# Minibinder variants against a Prunus B3 domain-containing protein

The surface covered by the binder on this B3 domain-containing protein from Prunus is a stretch of β-strands edged by helices and loops, mixing aromatic, aliphatic and polar side chains. The 63-residue minibinder met it with an N-terminal loop and two helices. Every structure and effect on binding described here came from computational prediction, not measurement.

Target sequence: MDSALPENIKEVIHNFDGSDGAFVDRLSLTSDGHIQMPGKRLDADILHPEEKETLNAKHKMVVWFFGRGPEPEEEYLQMLNLVKYDNGTYSFEQGWDKVVKRSKLKNGDTIDLWSFVEKIDEENKKKNGPSFHRYFIMAKERPLRMCKWCHCTECSIF

Starting binder: DNRRSPRGFTVRFIRPSIALIKREDREAVEAAQGGLTELEQAVHRALQHMIRKLERYLAEALA

The predicted pose of the binder on its target:
């Protein structure tokens, strides 16, 4: 799992003492300012059984969101509600408007979304269930092509 | 400030994150009019827990 993760994603996960890093999806902001995540990867590969149970029961699951602003140093944490709709798709409710504002997201913008889990304290787990330990990371879509200078996809050009 | 906690977070990230989370907690409590529901109490506790974690990271970064 770790060998498949981009280095900047590995760093964030490490900084939070997390595990189970995975790519969720590449998403575009809809005209109403929301995103919808297909459930395929979340259901099959990412969400733990107790998380799926909570979301299938239509309970909201509170998660953390590691977002980035337009400038490289504008990182932030936002708390969001993750919900599952009857059609099987997922979305963020309550708090997503703050992500849009702080990250300056516009209609049609594309982001890559990654996920990991923080180690859960057993007392916290008993009180809160699966909430408060899952994190999502917003990343910019990777540049399509190779750096003009060195012909690699990972070179920091400027 | 580029000093880092043992986890790798910089002071430049930690301080604003604490401030934002404290503000979100305050706003959520104020919006709850007449008291907190069970879920709102859990959110309040989770925000407080994150604040304490980040304050620990900040103290370690400054040591």
């Amino acid at each position: 799992m770790d060998s498949a993760l981009p280095e900047n994603i590995k760093e964030v996960i490490h900084n939070f003492d997390g595990s189970d890093g995975a790519f969720v999806d590449r998403l575009s902001l809809t005209s109403d300012g929301h995103i919808q995540m297909p459930g395929k990867r979340l259901d099959a590969d990412i969400l733990h059984p107790e998380e799926k149970e909570t979301l299938n029961a239509k309970h909201k699951m509170v998660v953390w969101f590691f977002g980035r602003g337009p400038e490289p140093e504008e990182e932030y944490l936002q708390m969001l509600n993750l919900v599952k709709y009857d059609n099987g798709t997922y979305s963020f409710e309550q708090g997503w408007d703050k992500v849009v504002k702080r990250s300056k997201l516009k209609n049609g913008d594309t982001i890559d979304l990654w996920s990991f889990v923080e180690k859960i304290d057993e007392e916290n787990k008993k009180k809160n269930g699966p909430s408060f330990h899952r994190y999502f990371i917003m990343a910019k879509e990777r540049p399509l092509r190779m750096c003009k200078w060195c012909h690699c996809t990972e070179c920091s050009i400027f | 400030d580029n000093r880092r906690s043992p986890r790798g977070f910089t002071v430049r990230f930690i301080r604003p994150s604490i401030a934002l989370i404290k503000r979100e907690d305050r706003e959520a409590v104020e919006a709850a009019q007449g008291g907190l529901t069970e879920l709102e109490q859990a959110v309040h506790r989770a925000l407080q827990h994150m604040i304490r974690k980040l304050e620990r990271y900040l103290a370690e970064a400054l040591a």

Each trial mutated the baseline, meaning the best binder so far, and was compared with it.

## Trial 1: Phe9Leu

Phe9, in the binder's N-terminal loop, rested against target Asn15 and Phe16. Phe9Leu made for an essentially unchanged binder in the prediction and was not kept. Leucine reached the same residues, suggesting that this contact did not require an aromatic ring.

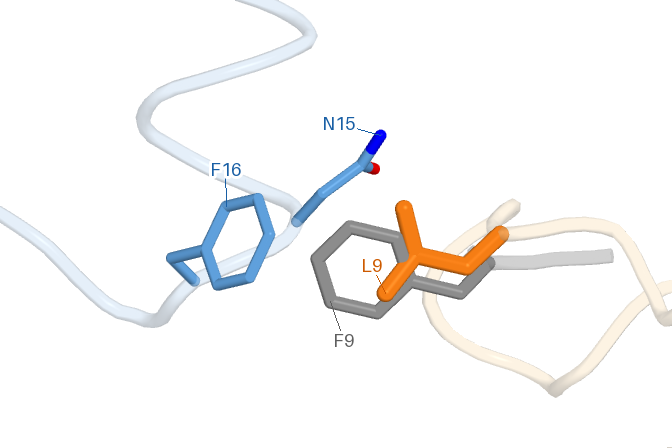
Phe9Leu beside target Asn15 and Phe16, with the old side chain gray, the new one orange and target residues blue. The close-ups each come from a single predicted structure, whose polar contacts are dashed; the description keeps to bonds found in a majority of the models.

## Trial 2: Val43Arg

Val43, on binder helix 2, touched target Phe132. With Val43Arg introduced, predicted affinity rose sharply, and the variant became the baseline. Arginine lay along target Val62, Met79 and Gln94 and hydrogen-bonded to Asn81. Its long stem and polar tip probably suited this mixed surface, outweighing contacts lost by binder Leu20 and Glu24.

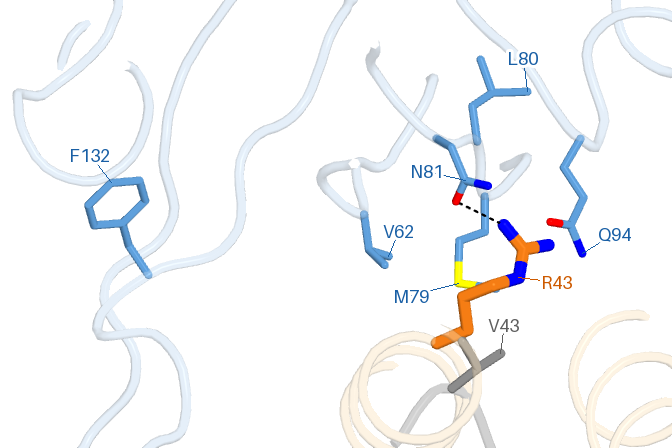
Val43Arg with target Val62, Met79, Asn81, Gln94 and Phe132.

## Trial 3: Phe13Val and Arg43Glu

Phe13, on binder helix 1, contacted target Phe66, Glu75, Tyr76 and Leu77, while binder Arg43 occupied the site around target Asn81. With Phe13Val and Arg43Glu, computed affinity decreased, and the baseline stayed. Valine lost target Tyr76 and Leu77; glutamate kept Met79 and the Asn81 bond but lost Val62 and Gln94. Reduced packing at either position could explain the decline.

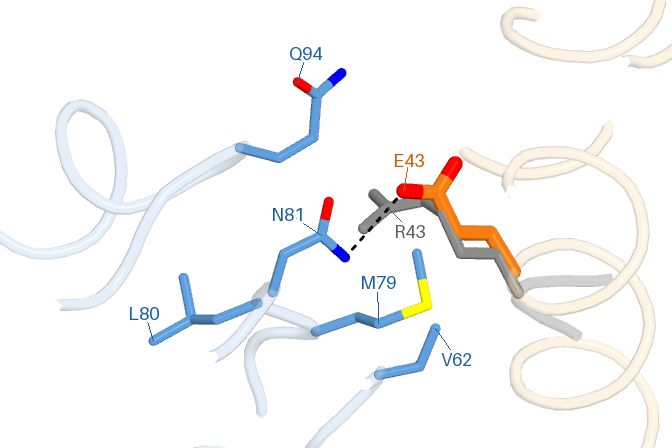
Arg43Glu with target Val62, Met79, Asn81 and Gln94.

## Trial 4: Leu20Gln and Leu47Gln

Binder Leu20, on helix 1, grazed target Arg102, and binder Leu47, on helix 2, sat against target Trp64 and Met79. The form carrying Leu20Gln and Leu47Gln was predicted to grip more tightly and became the baseline. Gln20 hydrogen-bonded to target Gln78 and Arg102, while Gln47 kept only Met79. Binder Glu24 also regained a salt bridge to target Lys98. The polar contacts plausibly drove the gain, though neither mutation was tested alone.

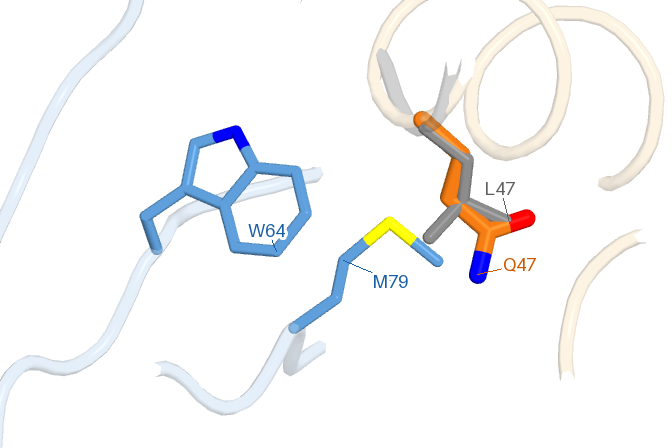
Leu47Gln with target Trp64 and Met79.

## Trial 5: Arg7Lys

Arg7, in the binder's loop, held target Asn15 through packing and a backbone hydrogen bond, and formed a salt bridge with Asp17. The modelled effect of Arg7Lys was neutral, so it was set aside. Lysine retained only the salt bridge, which may have been sufficient.

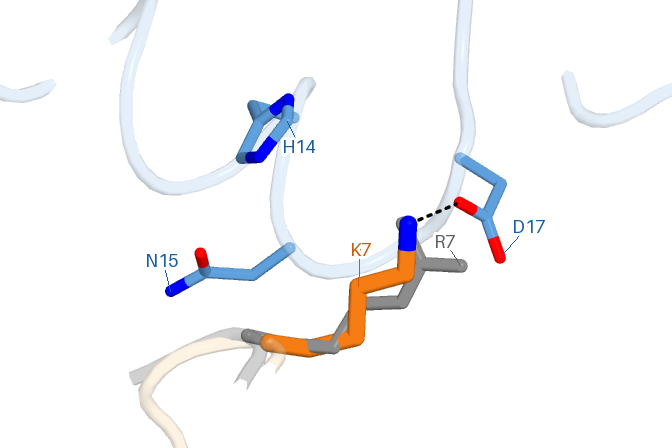
Arg7Lys with target His14, Asn15 and Asp17.

## Trial 6: Met50Val

Met50, on binder helix 2, nestled among target Phe16, Trp64, Leu77 and Tyr135. Met50Val made for a comparable predicted binder and was not retained. Valine reached only Trp64, but new contacts elsewhere, including binder Ala46 against target Trp64, may have compensated.

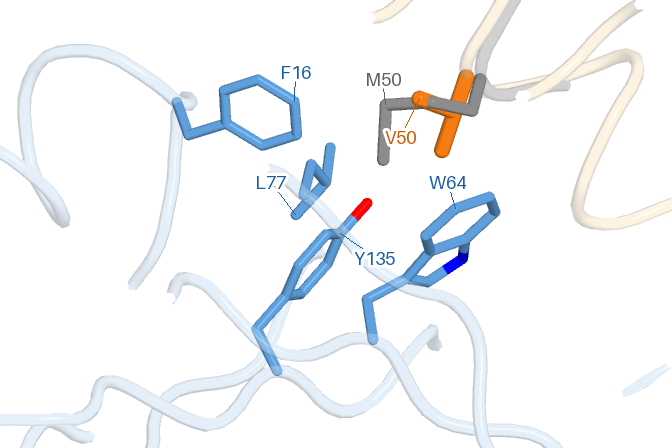
Met50Val with target Phe16, Trp64, Leu77 and Tyr135.

## Trial 7: Arg43Ile

Binder Arg43 spanned target Val62, Met79, Asn81 and Gln94. With Arg43Ile introduced, predicted affinity fell, and arginine stayed. Isoleucine preserved the hydrophobic contacts with Val62 and Met79 but lost Gln94 and the Asn81 hydrogen bond, suggesting that reach and a polar tip mattered here.

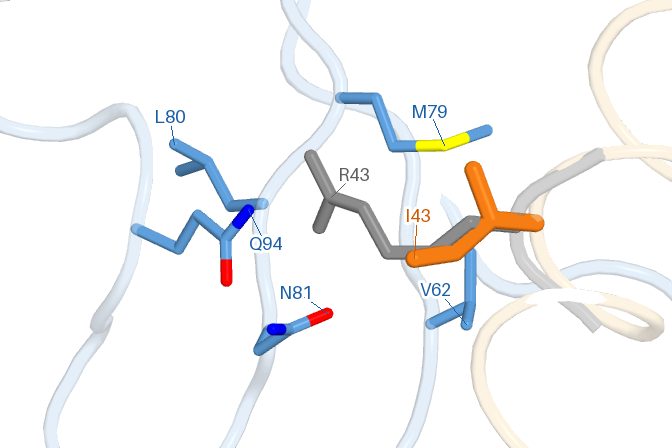
Arg43Ile with target Val62, Met79, Asn81 and Gln94.

## Trial 8: Arg45Gln

Arg45, on binder helix 2, leaned on target Lys126. The computed affinity of Arg45Gln roughly matched the baseline, which remained in place. Glutamine only brushed Lys126, and binder Glu38 gained a salt bridge to target Lys58. The original contact between like charges probably contributed little.

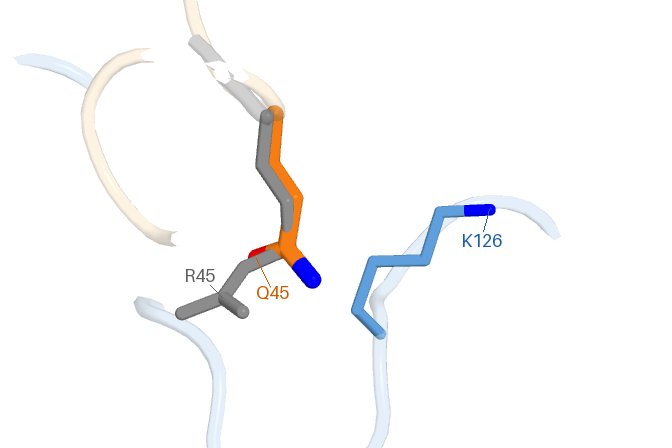
Arg45Gln with target Lys126.

## Trial 9: Arg7Lys, Phe9Leu and Leu36Met

In the binder's loops, Arg7 engaged target Asn15 and Asp17, Phe9 touched target Asn15, Phe16 and Phe66, and Leu36 had no stable partner. The form combining Arg7Lys, Phe9Leu and Leu36Met was predicted to hold the target more tightly and became the baseline.

Lys7 kept arginine's partners, Leu9 gave up target Phe66, and Met36 remained unengaged. Elsewhere, binder Phe13, Gln20 and His49 gained contacts with target Phe16, the Leu77 backbone and Ile120, respectively. Arg7Lys and Phe9Leu had each been neutral on earlier baselines, so a small collective adjustment is possible, but no single mutation can be credited.

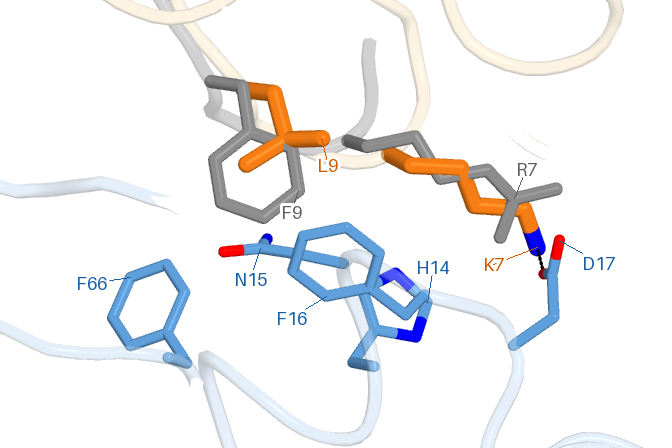
Arg7Lys and Phe9Leu with target Asn15, Phe16, Asp17 and Phe66.

## Trial 10: Lys7Asn, Gln47His and Tyr57Asp

Binder Lys7 engaged target Asn15 and Asp17; on helix 2, Gln47 touched target Met79 and Tyr57 hydrogen-bonded to target Asp17. The predicted effect of Lys7Asn, Gln47His and Tyr57Asp was neutral, and none was kept. Positions 7 and 57 both let go of Asp17. Asn7 bonded to the target's Asn15 backbone and His47 added target Trp64, perhaps offsetting that loss.

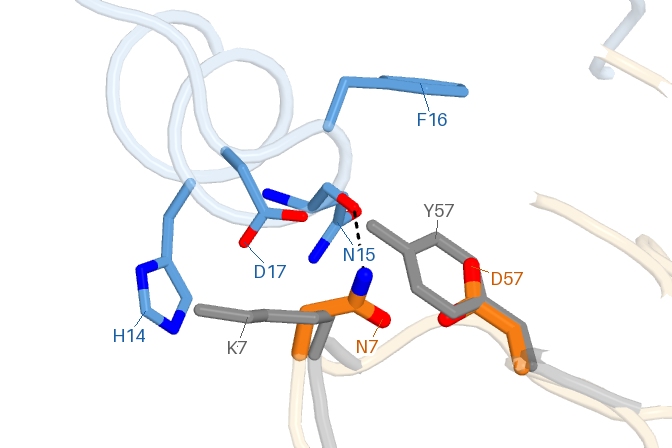
Lys7Asn and Tyr57Asp with target Asn15, Phe16 and Asp17.

## Trial 11: Leu9Gly, Arg43Lys and Arg52Lys

Binder Leu9 covered target Asn15 and Phe16, Arg43 bonded to target Asn81, and Arg52 on helix 2 had no lasting contact. Leu9Gly, Arg43Lys and Arg52Lys made for a far worse predicted binder and were dropped. Gly9 scarcely reached Asn15, Lys43 hydrogen-bonded to target Gln94 in place of Asn81, and Lys52 stayed free. Lost packing and greater loop flexibility are likely causes, although the change at 43 may have contributed.

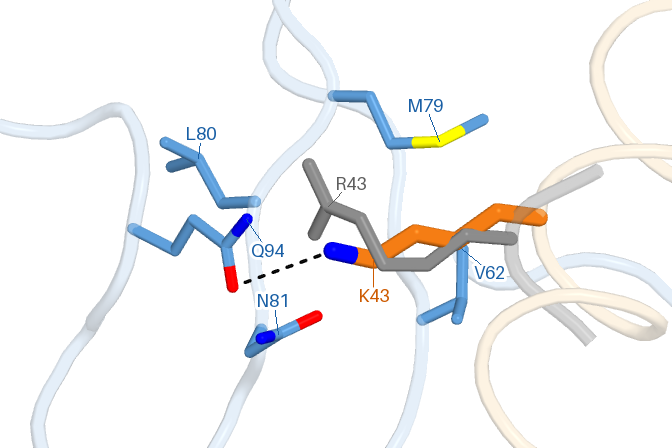
Arg43Lys with target Val62, Met79, Asn81 and Gln94.

## Trial 12: Lys7Arg, Ala46Lys and Lys53Tyr

Binder Lys7 contacted target Asn15 and Asp17. On helix 2, Ala46 skimmed target Val62, Trp64, Met79 and His133, and Lys53 formed salt bridges with target Asp17 and Glu118. With Lys7Arg, Ala46Lys and Lys53Tyr introduced, modelled affinity fell steeply, and the baseline stood.

Arg7 kept the Asp17 salt bridge, Lys46 met target Val62 and bonded to His133, and Tyr53 traded the salt bridges for packing and a backbone bond at target Phe16. Since arginine had been tolerated at 7, crowding at 46 or lost charge pairing at 53 seems the likelier cause.

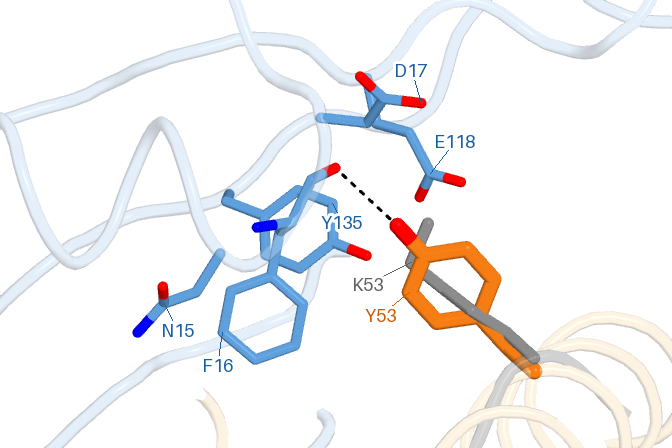
Lys53Tyr with target Phe16, Asp17 and Glu118.

## Trial 13: Leu9Ser

Binder Leu9 lay against target Asn15 and Phe16. The Leu9Ser form was predicted to grip far less tightly and was discarded. Serine left both partners and only grazed target Glu75, while binder Lys7 lost its hold on target Asn15. This isolated mutation suggests that a sizeable hydrophobic residue at 9 anchored the loop.

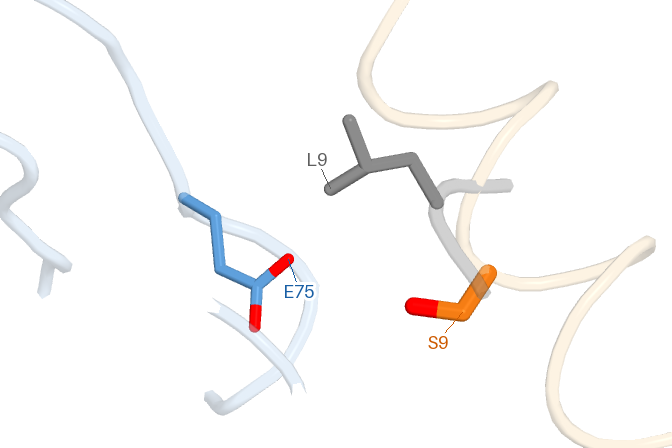
Leu9Ser with target Glu75, the old binder laid onto the new pose.

## Trial 14: Arg45Ile

Binder Arg45 had no persistent target contact in this baseline. The computed effect of Arg45Ile was neutral, and it was not adopted. Isoleucine found no partner either, consistent with a position peripheral to the interface.

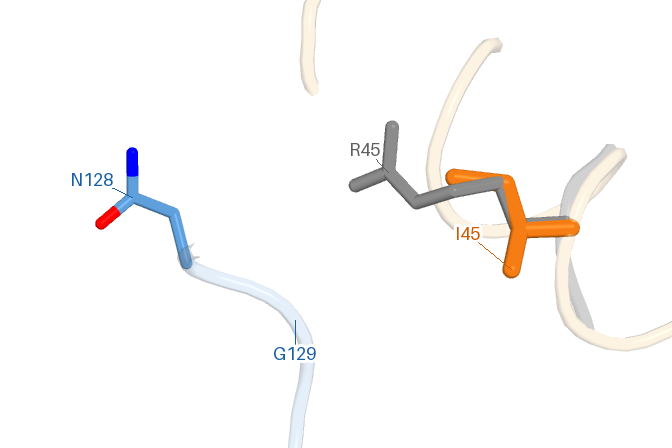
Arg45Ile with target Asn128 and Gly129.

## Trial 15: Arg45Lys, Lys53Arg and Tyr57Ala

Binder Arg45 was unengaged, Lys53 paired with target Asp17 and Glu118, and Tyr57 bonded to target Asp17. Arg45Lys, Lys53Arg and Tyr57Ala made for a similar predicted binder, leaving the baseline in place. Arg53 preserved the salt bridges and added target Phe16, while Lys45 and Ala57 made no lasting contact. Conserving the charge at 53 probably helped, and the tyrosine appeared dispensable.

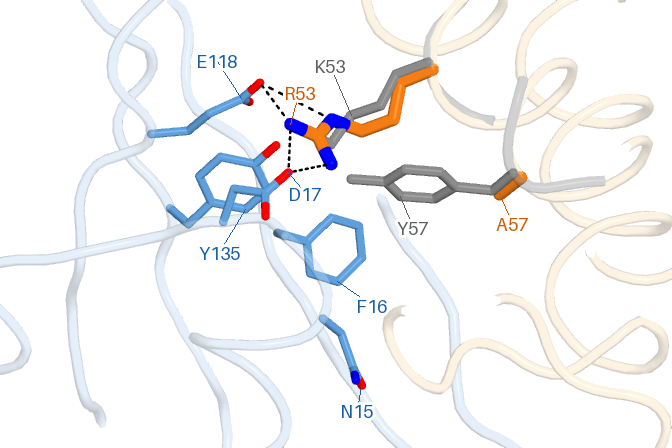
Lys53Arg and Tyr57Ala with target Phe16, Asp17 and Glu118.

## Trial 16: Gln47Arg and Tyr57Asp

Binder Gln47 touched target Met79, and Tyr57 bonded to target Asp17. With Gln47Arg and Tyr57Asp introduced, predicted affinity held steady, and neither was kept. Arg47 still met Met79, presumably through its aliphatic stem. Asp57 lost the hydrogen bond, again suggesting that it mattered little.

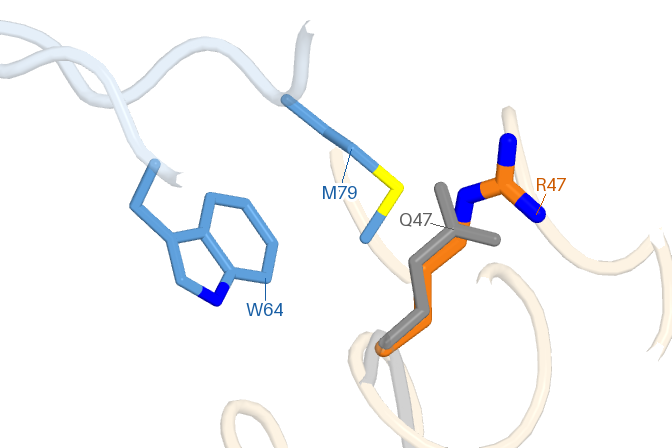
Gln47Arg with target Trp64 and Met79.

## The best design

The trial 9 variant was best overall, with a confidently modelled interface and far better predicted binding than the start. It carried Arg7Lys, Phe9Leu, Leu20Gln, Leu36Met, Val43Arg and Leu47Gln.

Final binder: DNRRSPKGLTVRFIRPSIAQIKREDREAVEAAQGGMTELEQARHRAQQHMIRKLERYLAEALA

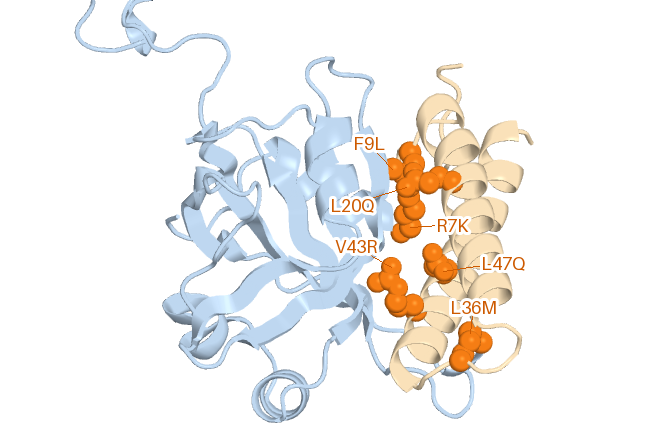
The final complex, with the target pale blue, the binder pale orange and side chains that differ from the start as orange spheres.

## What this target wants from a binder

The predictions most clearly favored arginine at binder position 43, reaching across target Val62 and Met79 to Asn81, and leucine or phenylalanine at 9, against target Asn15 and Phe16. Combined mutations gave less direct support for an aromatic residue at 13 near target Tyr76 and Leu77, glutamine at 20 beside target Gln78 and Arg102, and a positive charge at 53 between target Asp17 and Glu118. Binder positions 7, 45, 47 and 57 tolerated variety, and 50 accepted valine.

The predictions argued against serine at 9 and short, branched hydrophobic residues at 43. Glycine at 9, valine at 13, glutamate or lysine at 43, lysine at 46 and tyrosine at 53 also warrant caution, though each was seen only as part of an unfavorable combination.